# DUF6922 domain and a nanobody: working through an interface one step at a time

The target is a DUF6922 domain-containing protein from Bacteria, and the binder is a nanobody.

Target: MKSKIPENIAPCFWSYNIEDIDLKKDKEMVITRILNYGSPERIKWLYSVYAEDDVKDVVLNPGRGKWFKKVLNFWETMLKIEIPKSKKEKAIFRLDPF

Starting nanobody: QVQLVETGGGLVQAGGSLRLSCAASGNTSNILGMGWYRQAPGKQRELVAAIVTDILRRYADSVQGRFTISRDNAKNAVYLQMNSLTPEDTAVYFCNALKVKGGILPNSEYYWGQGTQVTVSS

The two are predicted to dock like this:
């Protein structure tokens, strides 16, 4: 069985060529996308690939303009972390529809 | 829709234990997480424990080490084992569930139970 991105995960990466994604080198992007576009099955997959500390590190240093506000708030709570206010504000999509 | 029913509340002496149960029914597909909140008279509702899928568990500092959350995905049920209870644990305990709609997390909705009273006497 190959170590590949599963079919139910692939839609989270609509702007990428799936074959080019490296789970080690692209860790920040992969975690960001799955946490924002997650489902129960997608979140379980994420934790099969990455340790909780890896996930916490990404959420604590969220990419600029890469997050839905509702999602970032949810993960901040569930991971028991506190994102500095200025980083958090900069991380939210400018036109967040949620 | 999702209906949540809590059971297991009651009166217990300080130092005792209780086990709360919450069962989800209705359209229970794509429940990402379930949790327990509590509200004492005159206070705001606060998170006690939450479980995301069956992997990530989150506890309030005041209950860490005394309470254990667990989930039975097959039954769509969540449990809260409460040990070493103190009068400060007295509250109405509410179950909730987070359902992901449309297969994406930003499109999600919380559902709440009616609550169950826990009273810890000294």
């Amino acid at each position: 069985m190959k170590s590949k991105i599963p079919e139910n995960i692939a839609p989270c990466f609509w702007s990428y060529n799936i074959e080019d994604i490296d789970l080690k080198k692209d860790k920040e992007m992969v975690i960001t996308r799955i946490l924002n576009y997650g489902s129960p099955e997608r979140i379980k997959w994420l934790y099969s690939v990455y340790a909780e500390d890896d996930v916490k590190d990404v959420v604590l240093n969220p990419g600029r303009g890469k997050w839905f506000k509702k999602v970032l708030n949810f993960w901040e709570t569930m991971l028991k972390i506190e994102i500095p206010k200025s980083k958090k504000e900069k991380a939210i999509f400018r036109l967040d529809p949620f | 829709q999702v209906q949540l029913v809590e059971t297991g509340g009651g009166l217990v002496q300080a130092g005792g234990s209780l086990r709360l149960s919450c069962a989800a029914s209705g359209n229970t597909s794509n429940i990402l997480g379930m949790g327990w909140y509590r509200q004492a008279p005159g206070k705001q509702r606060e998170l006690v424990a939450a479980i995301v899928t069956d992997i990530l568990r989150r506890y309030a500092d005041s209950v860490q080490g005394r309470f254990t959350i667990s989930r039975d995905n097959a039954k769509n049920a969540v449990y809260l084992q409460m040990n070493s209870l103190t009068p400060e644990d007295t509250a109405v305990y509410f179950c909730n569930a987070l359902k992901v709609k449309g297969g994406i997390l930003p499109n999600s909705e919380y559902y709440w139970g009616q609550g169950t009273q826990v009273t810890v006497s000294s």

Residues are numbered sequentially along each chain as shown. The structures and binding outcomes here are all computed from predicted interfaces; none has been measured.

## CDR1 and the end of CDR3, near Pro40 and Phe98

Step 1 applies L32W + N107Y to the starting design, which is the current lead. Binder Leu32, in CDR1, sits against target Pro40, Ile43 and Phe74. Binder Asn107, in CDR3, makes only marginal contact with target Phe98. Can L32W + N107Y be regarded as beneficial for engagement of the target?

Prediction: No, it is detrimental. The starting design stays the lead. Trp32 now meets Gly38, Ser39 and Pro40, losing Ile43 and Phe74, while Tyr107 gains a fuller contact with Phe98. A likely reason is that the bulkier Trp32 no longer fits the nonpolar site that Leu32 filled, though the two mutations are not separated.

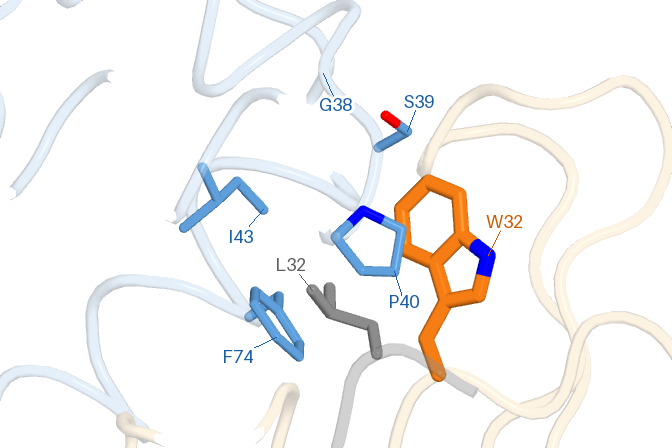
L32W, with the old side chain in gray, the new one in orange and target residues Gly38, Ser39, Pro40, Ile43 and Phe74 in blue. Throughout, dashed lines are the polar contacts of just the one model drawn; only those that persist from model to model count as bonds in the text.

## CDR2, near Tyr47 and Met78

Step 2 tries I55V + R57T. Binder Ile55, in CDR2, rests on target Tyr47. Binder Arg57, close by, has no steady partner on the target. Should I expect I55V + R57T to leave binding to the target intact, or change it?

Prediction: Change it, for the better. This variant becomes the current lead. Val55 keeps Tyr47 and adds Lys44; Thr57 still has no steady partner. Perhaps the smaller Val55 settles more easily here, or losing a positive charge near Lys44 helps. The pair cannot say which.

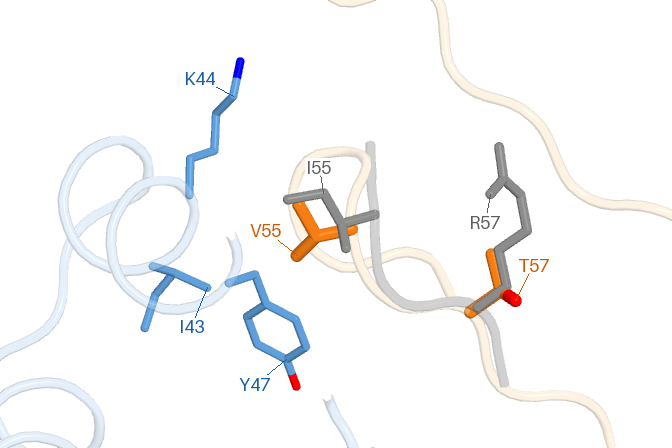
I55V and R57T, drawn with target residues Ile43, Lys44 and Tyr47.

Step 3 tries A50L + L98F. Binder Ala50, in CDR2, touches target Met78, and binder Leu98, in CDR3, lies against target Phe74. Can you please tell me, is the A50L + L98F variant better, worse, or the same as the current lead for binding the target?

Prediction: Worse, and by a large margin. The lead is unchanged. Both new side chains keep their old partners, but neighboring Val52 loses Trp75 and Val55 loses Lys44. Both replacements are larger, so crowding is a plausible cause, but the contacts alone don't account for so large a drop.

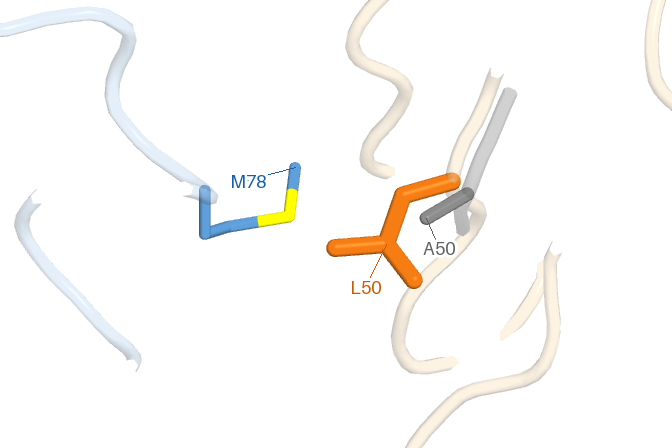
A50L, drawn with target residue Met78.

## CDR1, beside Phe74 and Met78

Step 4 is a single mutation, G33E. Binder Gly33, in CDR1, has no side chain and no steady contact with the target. Does G33E leave binding unchanged?

Prediction: No, binding goes up. The variant becomes the current lead. Glu33 now reaches target Phe74 and Met78. The likely gain is contact where there was none. No charged partner appears, so the benefit can't be put down to a salt bridge.

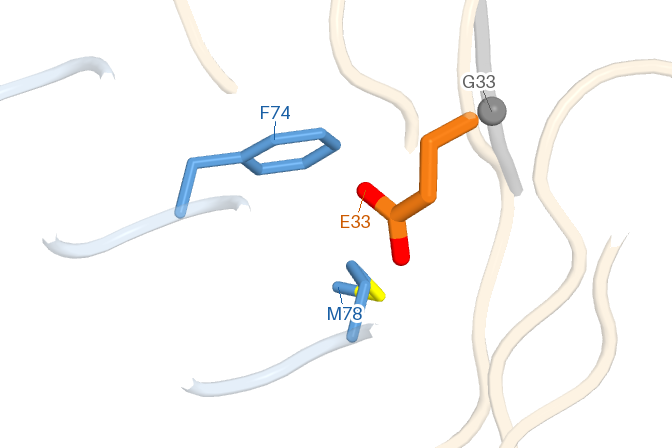
G33E, drawn with target residues Phe74 and Met78.

## CDR3, from Tyr37 to Phe74

Step 5 applies I104G + N107W. Binder Ile104, in CDR3, sits on target Tyr37, while binder Asn107 only grazes Phe98. Hey, I104G + N107W: good idea or bad idea for binding?

Prediction: Good idea, affinity rises. This variant is the new current lead. Gly104 keeps only slight contact with Tyr37, Gly38 and Arg42, but Trp107 now covers both Tyr37 and Phe98. A large aromatic side chain suits these two aromatic neighbors, which may explain the gain; what the glycine contributes is unresolved.

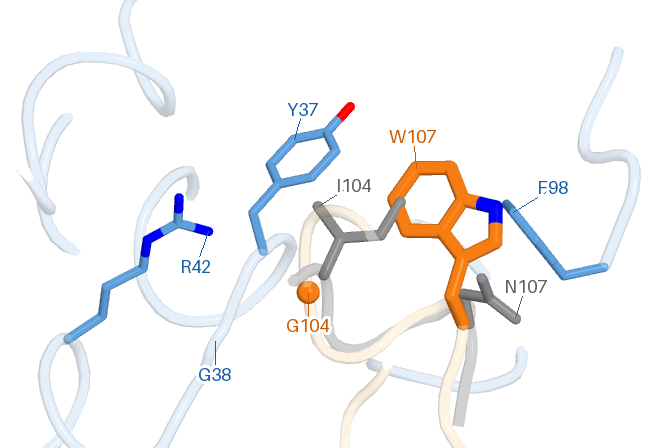
I104G and N107W, drawn with target residues Tyr37, Gly38, Arg42 and Phe98.

Step 6 tries V55D + L98Y. In the current lead, binder Val55 rests on target Tyr47 and binder Leu98 on Phe74. Can V55D + L98Y be regarded as beneficial for engagement of the target?

Prediction: No, it is strongly detrimental. The lead stays. Asp55 has no steady contact, whereas Tyr98 keeps Phe74. The whole pose also shifts, and Leu32 gives up Pro40 and Ile43. A charged Asp55 probably makes a poor substitute for nonpolar contact with Tyr47, but Tyr98 may share the blame.

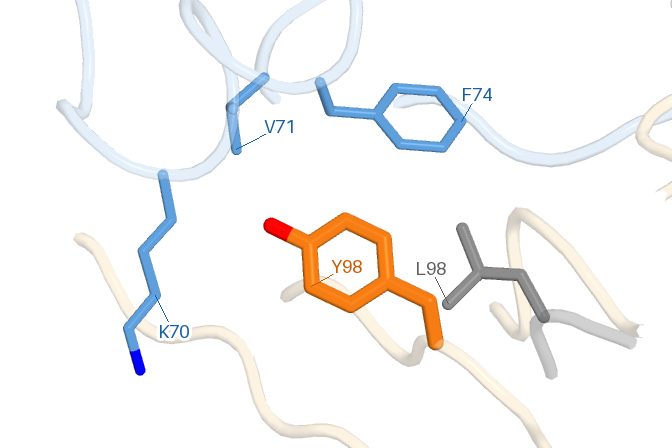
L98Y, drawn with target residues Lys70, Val71 and Phe74.

Step 7 tries L98W + G104F. Binder Leu98 again starts on target Phe74, and binder Gly104 lies lightly beside Tyr37, Gly38 and Arg42. Should I expect L98W + G104F to leave binding to the target intact, or change it?

Prediction: Change it, much for the worse. The lead stays. Trp98 keeps Phe74, and Phe104 gains Tyr37, Phe68 and Phe98. Yet binder Leu105 loses Phe74 and Trp75. Two bulky side chains may be pushing Leu105 out of place, so added contact at one position need not pay for losses next door.

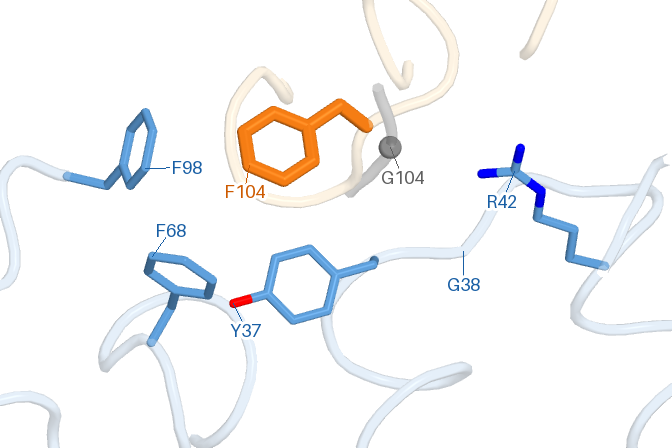
G104F, drawn with target residues Tyr37, Gly38, Arg42, Phe68 and Phe98.

## CDR2 and CDR3, from Ser39 to Lys80

Step 8 tries L56M + V100S. Binder Leu56, in CDR2, covers target Met78 and Leu79. Binder Val100, in CDR3, touches Ser39. Can you please tell me, is the L56M + V100S variant better, worse, or the same as the current lead for binding the target?

Prediction: Worse, by a large margin. The lead stays. Met56 keeps both partners and adds Tyr47, while Ser100 retains only faint contact around Gly38, Ser39 and Pro40. Elsewhere in CDR3, Gly103 loses its backbone hydrogen bond to Arg42, and Leu105 loses its backbone pairing with Gly38. Those losses fit the drop, but which mutation causes them is open.

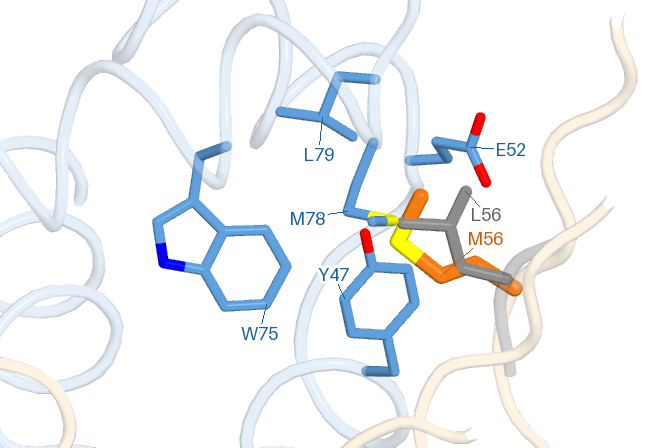
L56M, drawn with target residues Tyr47, Glu52, Trp75, Met78 and Leu79.

Step 9 tries T53V + R58Q, both in CDR2. Binder Thr53 touches target Pro40 and Lys44. The side chain of binder Arg58 hydrogen-bonds to the backbone of Thr77 and lies against Met78 and Lys80, with its positive charge close to that of Lys80. Does T53V + R58Q leave binding unchanged?

Prediction: Yes, about unchanged. The lead stays. Val53 keeps both contacts, and Gln58 keeps the hydrogen bond and both neighbors. Neutral Gln58 also removes the like-charge clash, but no clear gain follows. Preserved contacts are the simplest explanation.

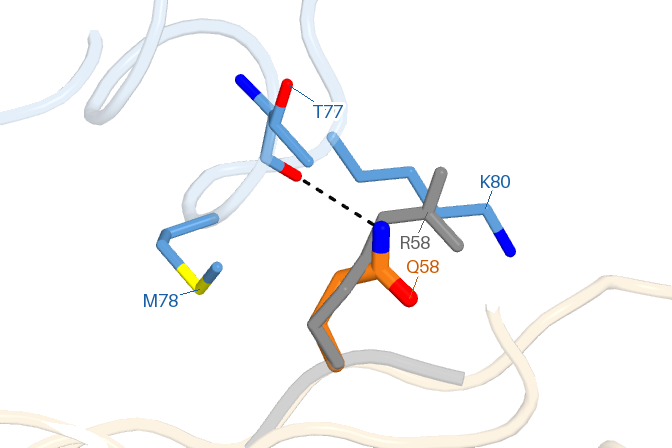
R58Q, drawn with target residues Thr77, Met78 and Lys80.

## CDR1 and CDR3, along Lys70 and Phe98

Step 10 tries L32N + P106V. Binder Leu32 sits against target Pro40, Ile43 and Phe74. Binder Pro106, in CDR3, nestles among Phe68, Val71 and Phe98, and its backbone hydrogen-bonds to Lys70. Hey, L32N + P106V: good idea or bad idea for binding?

Prediction: Bad idea; binding drops sharply. The lead stays. Asn32 holds only Pro40. Val106 keeps the Lys70 bond and gains a backbone pairing with Asn36 and contact with Tyr37, but loses Val71. Polar Asn32 is likely a poor match for the nonpolar surface at Ile43 and Phe74, though Val106 is not cleared.

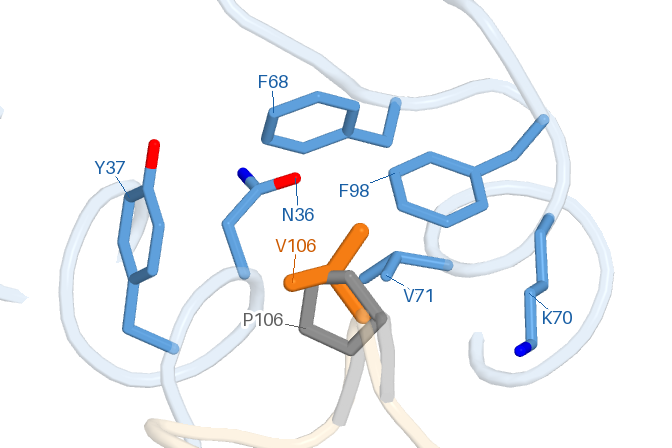
P106V, drawn with target residues Asn36, Tyr37, Phe68, Lys70, Val71 and Phe98.

Step 11 tries L98P + L105Q. Binder Leu98 lies on target Phe74. Binder Leu105 is buried against Gly38, Val71, Phe74 and Trp75, and pairs with Gly38 backbone to backbone. Can L98P + L105Q be regarded as beneficial for engagement of the target?

Prediction: No, it is strongly detrimental. The lead stays. The model can't place this variant reliably, so its new contacts can't be read. Polar Gln105 in a largely nonpolar site is one plausible problem, and Pro98 may be another.

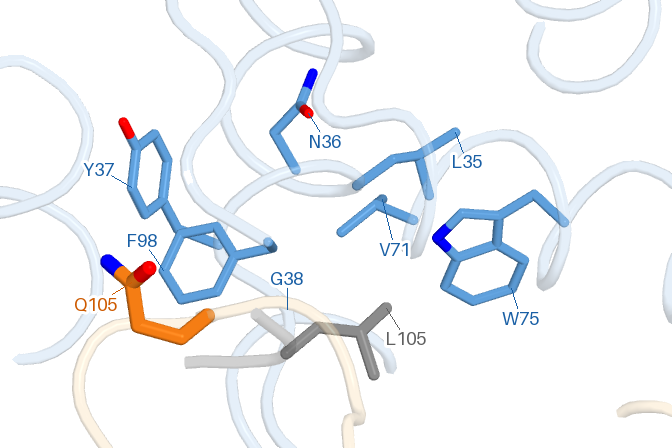
L105Q, laid onto the earlier design's pose, with target residues Leu35, Asn36, Tyr37, Gly38, Val71, Trp75 and Phe98.

Step 12 tries V55L + P106F. Binder Val55 rests on target Tyr47, and binder Pro106 sits among Phe68, Val71 and Phe98 with its backbone bonded to Lys70. Should I expect V55L + P106F to leave binding to the target intact, or change it?

Prediction: Change it, much for the worse. The lead stays. Leu55 keeps Tyr47 and adds Lys44. Phe106 keeps Phe68 and the Lys70 bond but loses Val71 and Phe98, and Trp107 loses both Tyr37 and Phe98. The larger Phe106 may be disturbing Trp107, though Leu55 changed too.

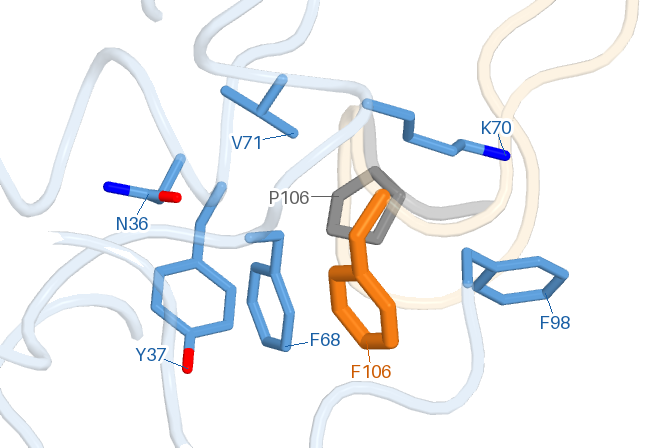
P106F, drawn with target residues Asn36, Tyr37, Phe68, Lys70, Val71 and Phe98.

## CDR2 and CDR3, around Met78

Step 13 is a single mutation, L56N. Binder Leu56 covers target Met78 and Leu79. Can you please tell me, is the L56N variant better, worse, or the same as the current lead for binding the target?

Prediction: Worse. The lead stays. Asn56 hydrogen-bonds to Glu52 but gives up Met78 and Leu79, and the backbone bond from binder Tyr59 to Lys80 disappears. One polar contact probably doesn't repay the lost nonpolar surface.

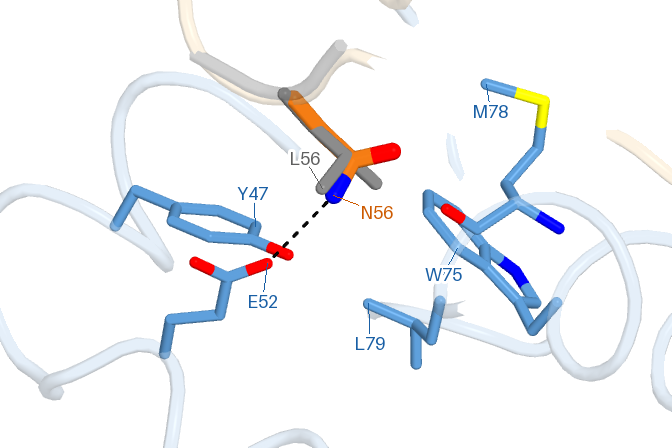
L56N, drawn with target residues Tyr47, Glu52, Trp75, Met78 and Leu79.

Step 14 is also a single mutation, Y110D. Binder Tyr110, late in CDR3, makes only glancing contact with target Phe74 and Met78. Does Y110D leave binding unchanged?

Prediction: Yes, about unchanged. The lead stays. Asp110 has no steady contact, and little was there to lose, which is probably why the change costs so little.

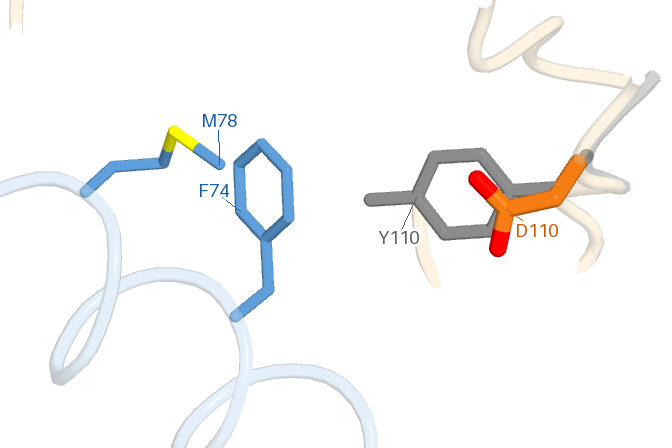
Y110D, drawn with target residues Phe74 and Met78.

## CDR3 and its CDR2 neighbors, from Phe68 to Lys80

Step 15 tries V55H + P106L. Binder Val55 rests on target Tyr47; binder Pro106 touches Phe68, Val71 and Phe98 and bonds through its backbone to Lys70. Hey, V55H + P106L: good idea or bad idea for binding?

Prediction: Bad idea; binding falls a long way. The lead stays. His55 keeps Tyr47. Leu106 keeps Phe68 and the Lys70 bond but loses Val71 and Phe98, and Glu33 loses Met78. The shrunken contact at 106 fits the result, without proving that Leu106 alone is responsible.

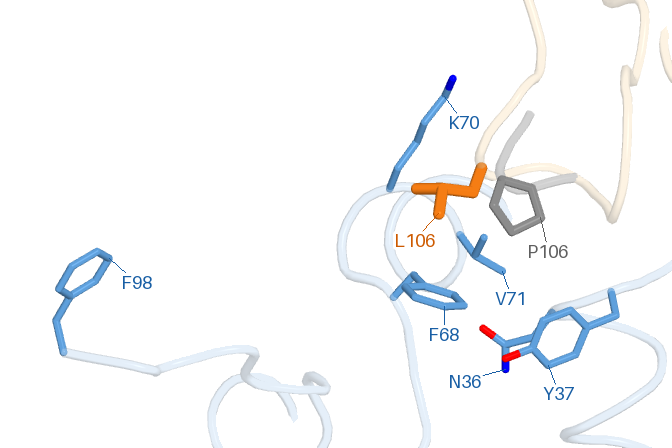
P106L, drawn with target residues Asn36, Tyr37, Phe68, Lys70, Val71 and Phe98.

Step 16 is a single mutation, L98G. Binder Leu98 lies on target Phe74. Can L98G be regarded as beneficial for engagement of the target?

Prediction: No, it is detrimental. The lead stays. Gly98 has no steady contact with the target. With nothing else mutated, the loss points to the Leu98 side chain itself, probably through its nonpolar contact with Phe74.

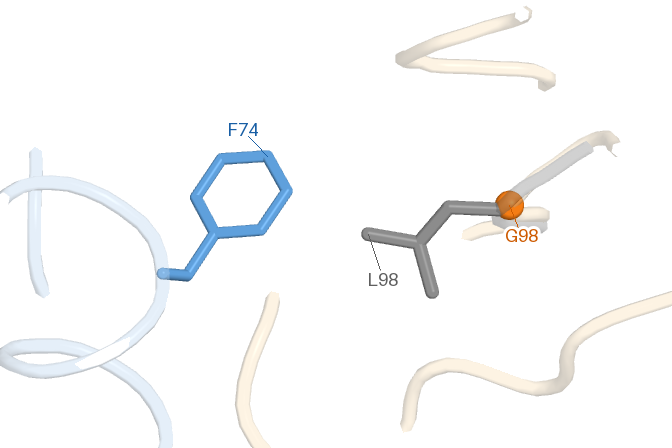
L98G, drawn with target residue Phe74.

Step 17 tries R58I + P106V. Binder Arg58 bonds through its side chain to the backbone of target Thr77 and lies along Met78 and Lys80. Binder Pro106 holds its place by Phe68, Val71, Phe98 and Lys70. Should I expect R58I + P106V to leave binding to the target intact, or change it?

Prediction: Change it, much for the worse. The lead stays. The modelled placement is too uncertain to give new contacts. Ile58 cannot make the side-chain hydrogen bond that Arg58 and Gln58 can, a likely part of the loss, but Val106 may contribute as well.

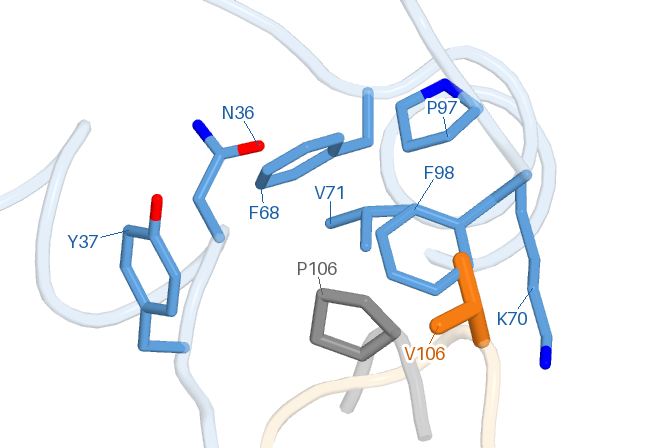
P106V, laid onto the earlier design's pose, with target residues Asn36, Tyr37, Phe68, Lys70, Val71, Pro97 and Phe98.

Step 18 tries P106Y + W107I. Binder Pro106 has the same partners as before, and binder Trp107 covers target Tyr37 and Phe98. Can you please tell me, is the P106Y + W107I variant better, worse, or the same as the current lead for binding the target?

Prediction: Worse. The lead stays. Tyr106 touches Tyr37, Phe68 and Phe98 but loses Val71 and its backbone bond to Lys70, while Ile107 has only slight contact with Phe98. Binder Ser108 gains a hydrogen bond with Lys70, evidently not enough to compensate. Ile107 lacks the aromatic surface of Trp107, a likely part of the cost.

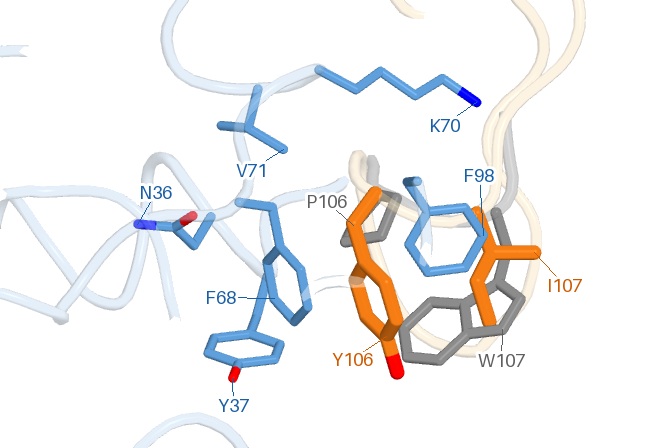
P106Y and W107I, drawn with target residues Asn36, Tyr37, Phe68, Lys70, Val71 and Phe98.

## The whole interface

The best design overall is the one from step 5. It carries I55V, R57T, G33E, I104G and N107W, and is predicted to bind far better than the starting design.

Final nanobody: QVQLVETGGGLVQAGGSLRLSCAASGNTSNILEMGWYRQAPGKQRELVAAIVTDVLTRYADSVQGRFTISRDNAKNAVYLQMNSLTPEDTAVYFCNALKVKGGGLPWSEYYWGQGTQVTVSS

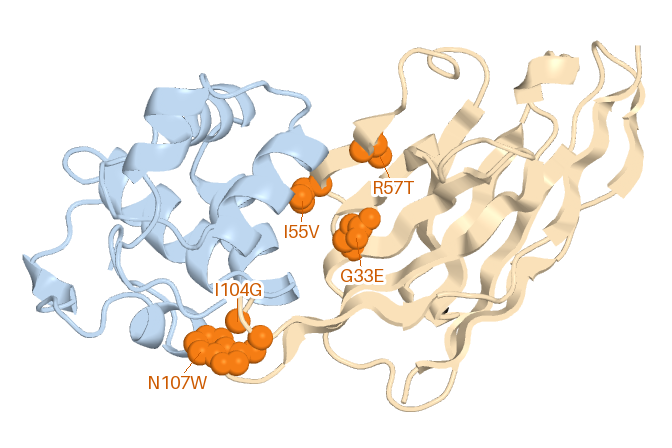
The whole final complex, with the target in pale blue, the binder in pale orange and the side chains that differ from the start as orange spheres.

## What this target wants from a binder

The predictions favor a nonpolar core. Leu98 against target Phe74 and Leu56 against Met78 and Leu79 have the clearest support, since L98G and L56N each lower predicted binding alone. Leu32 and Leu105 appear to want the same nonpolar character, but their replacements were tested only in pairs.

Around that core, Glu33 is a gain in its own right. Trp107 suits aromatic Tyr37 and Phe98, though it arrived together with Gly104. Val55 is the best residue seen at its position, again only in combination. Pro106 looks worth keeping: Val, Phe, Leu and Tyr all accompany losses there, each alongside another mutation. At position 58, a side chain that can hydrogen-bond to the backbone of Thr77 seems to be enough, as Arg and Gln serve about equally. Position 110 tolerates change.

What to avoid, on these predictions, is polar replacement of the buried leucines, and extra bulk in CDR3 that costs neighboring residues their contacts. New contacts are no guarantee of better binding; what the rest of the interface loses matters too.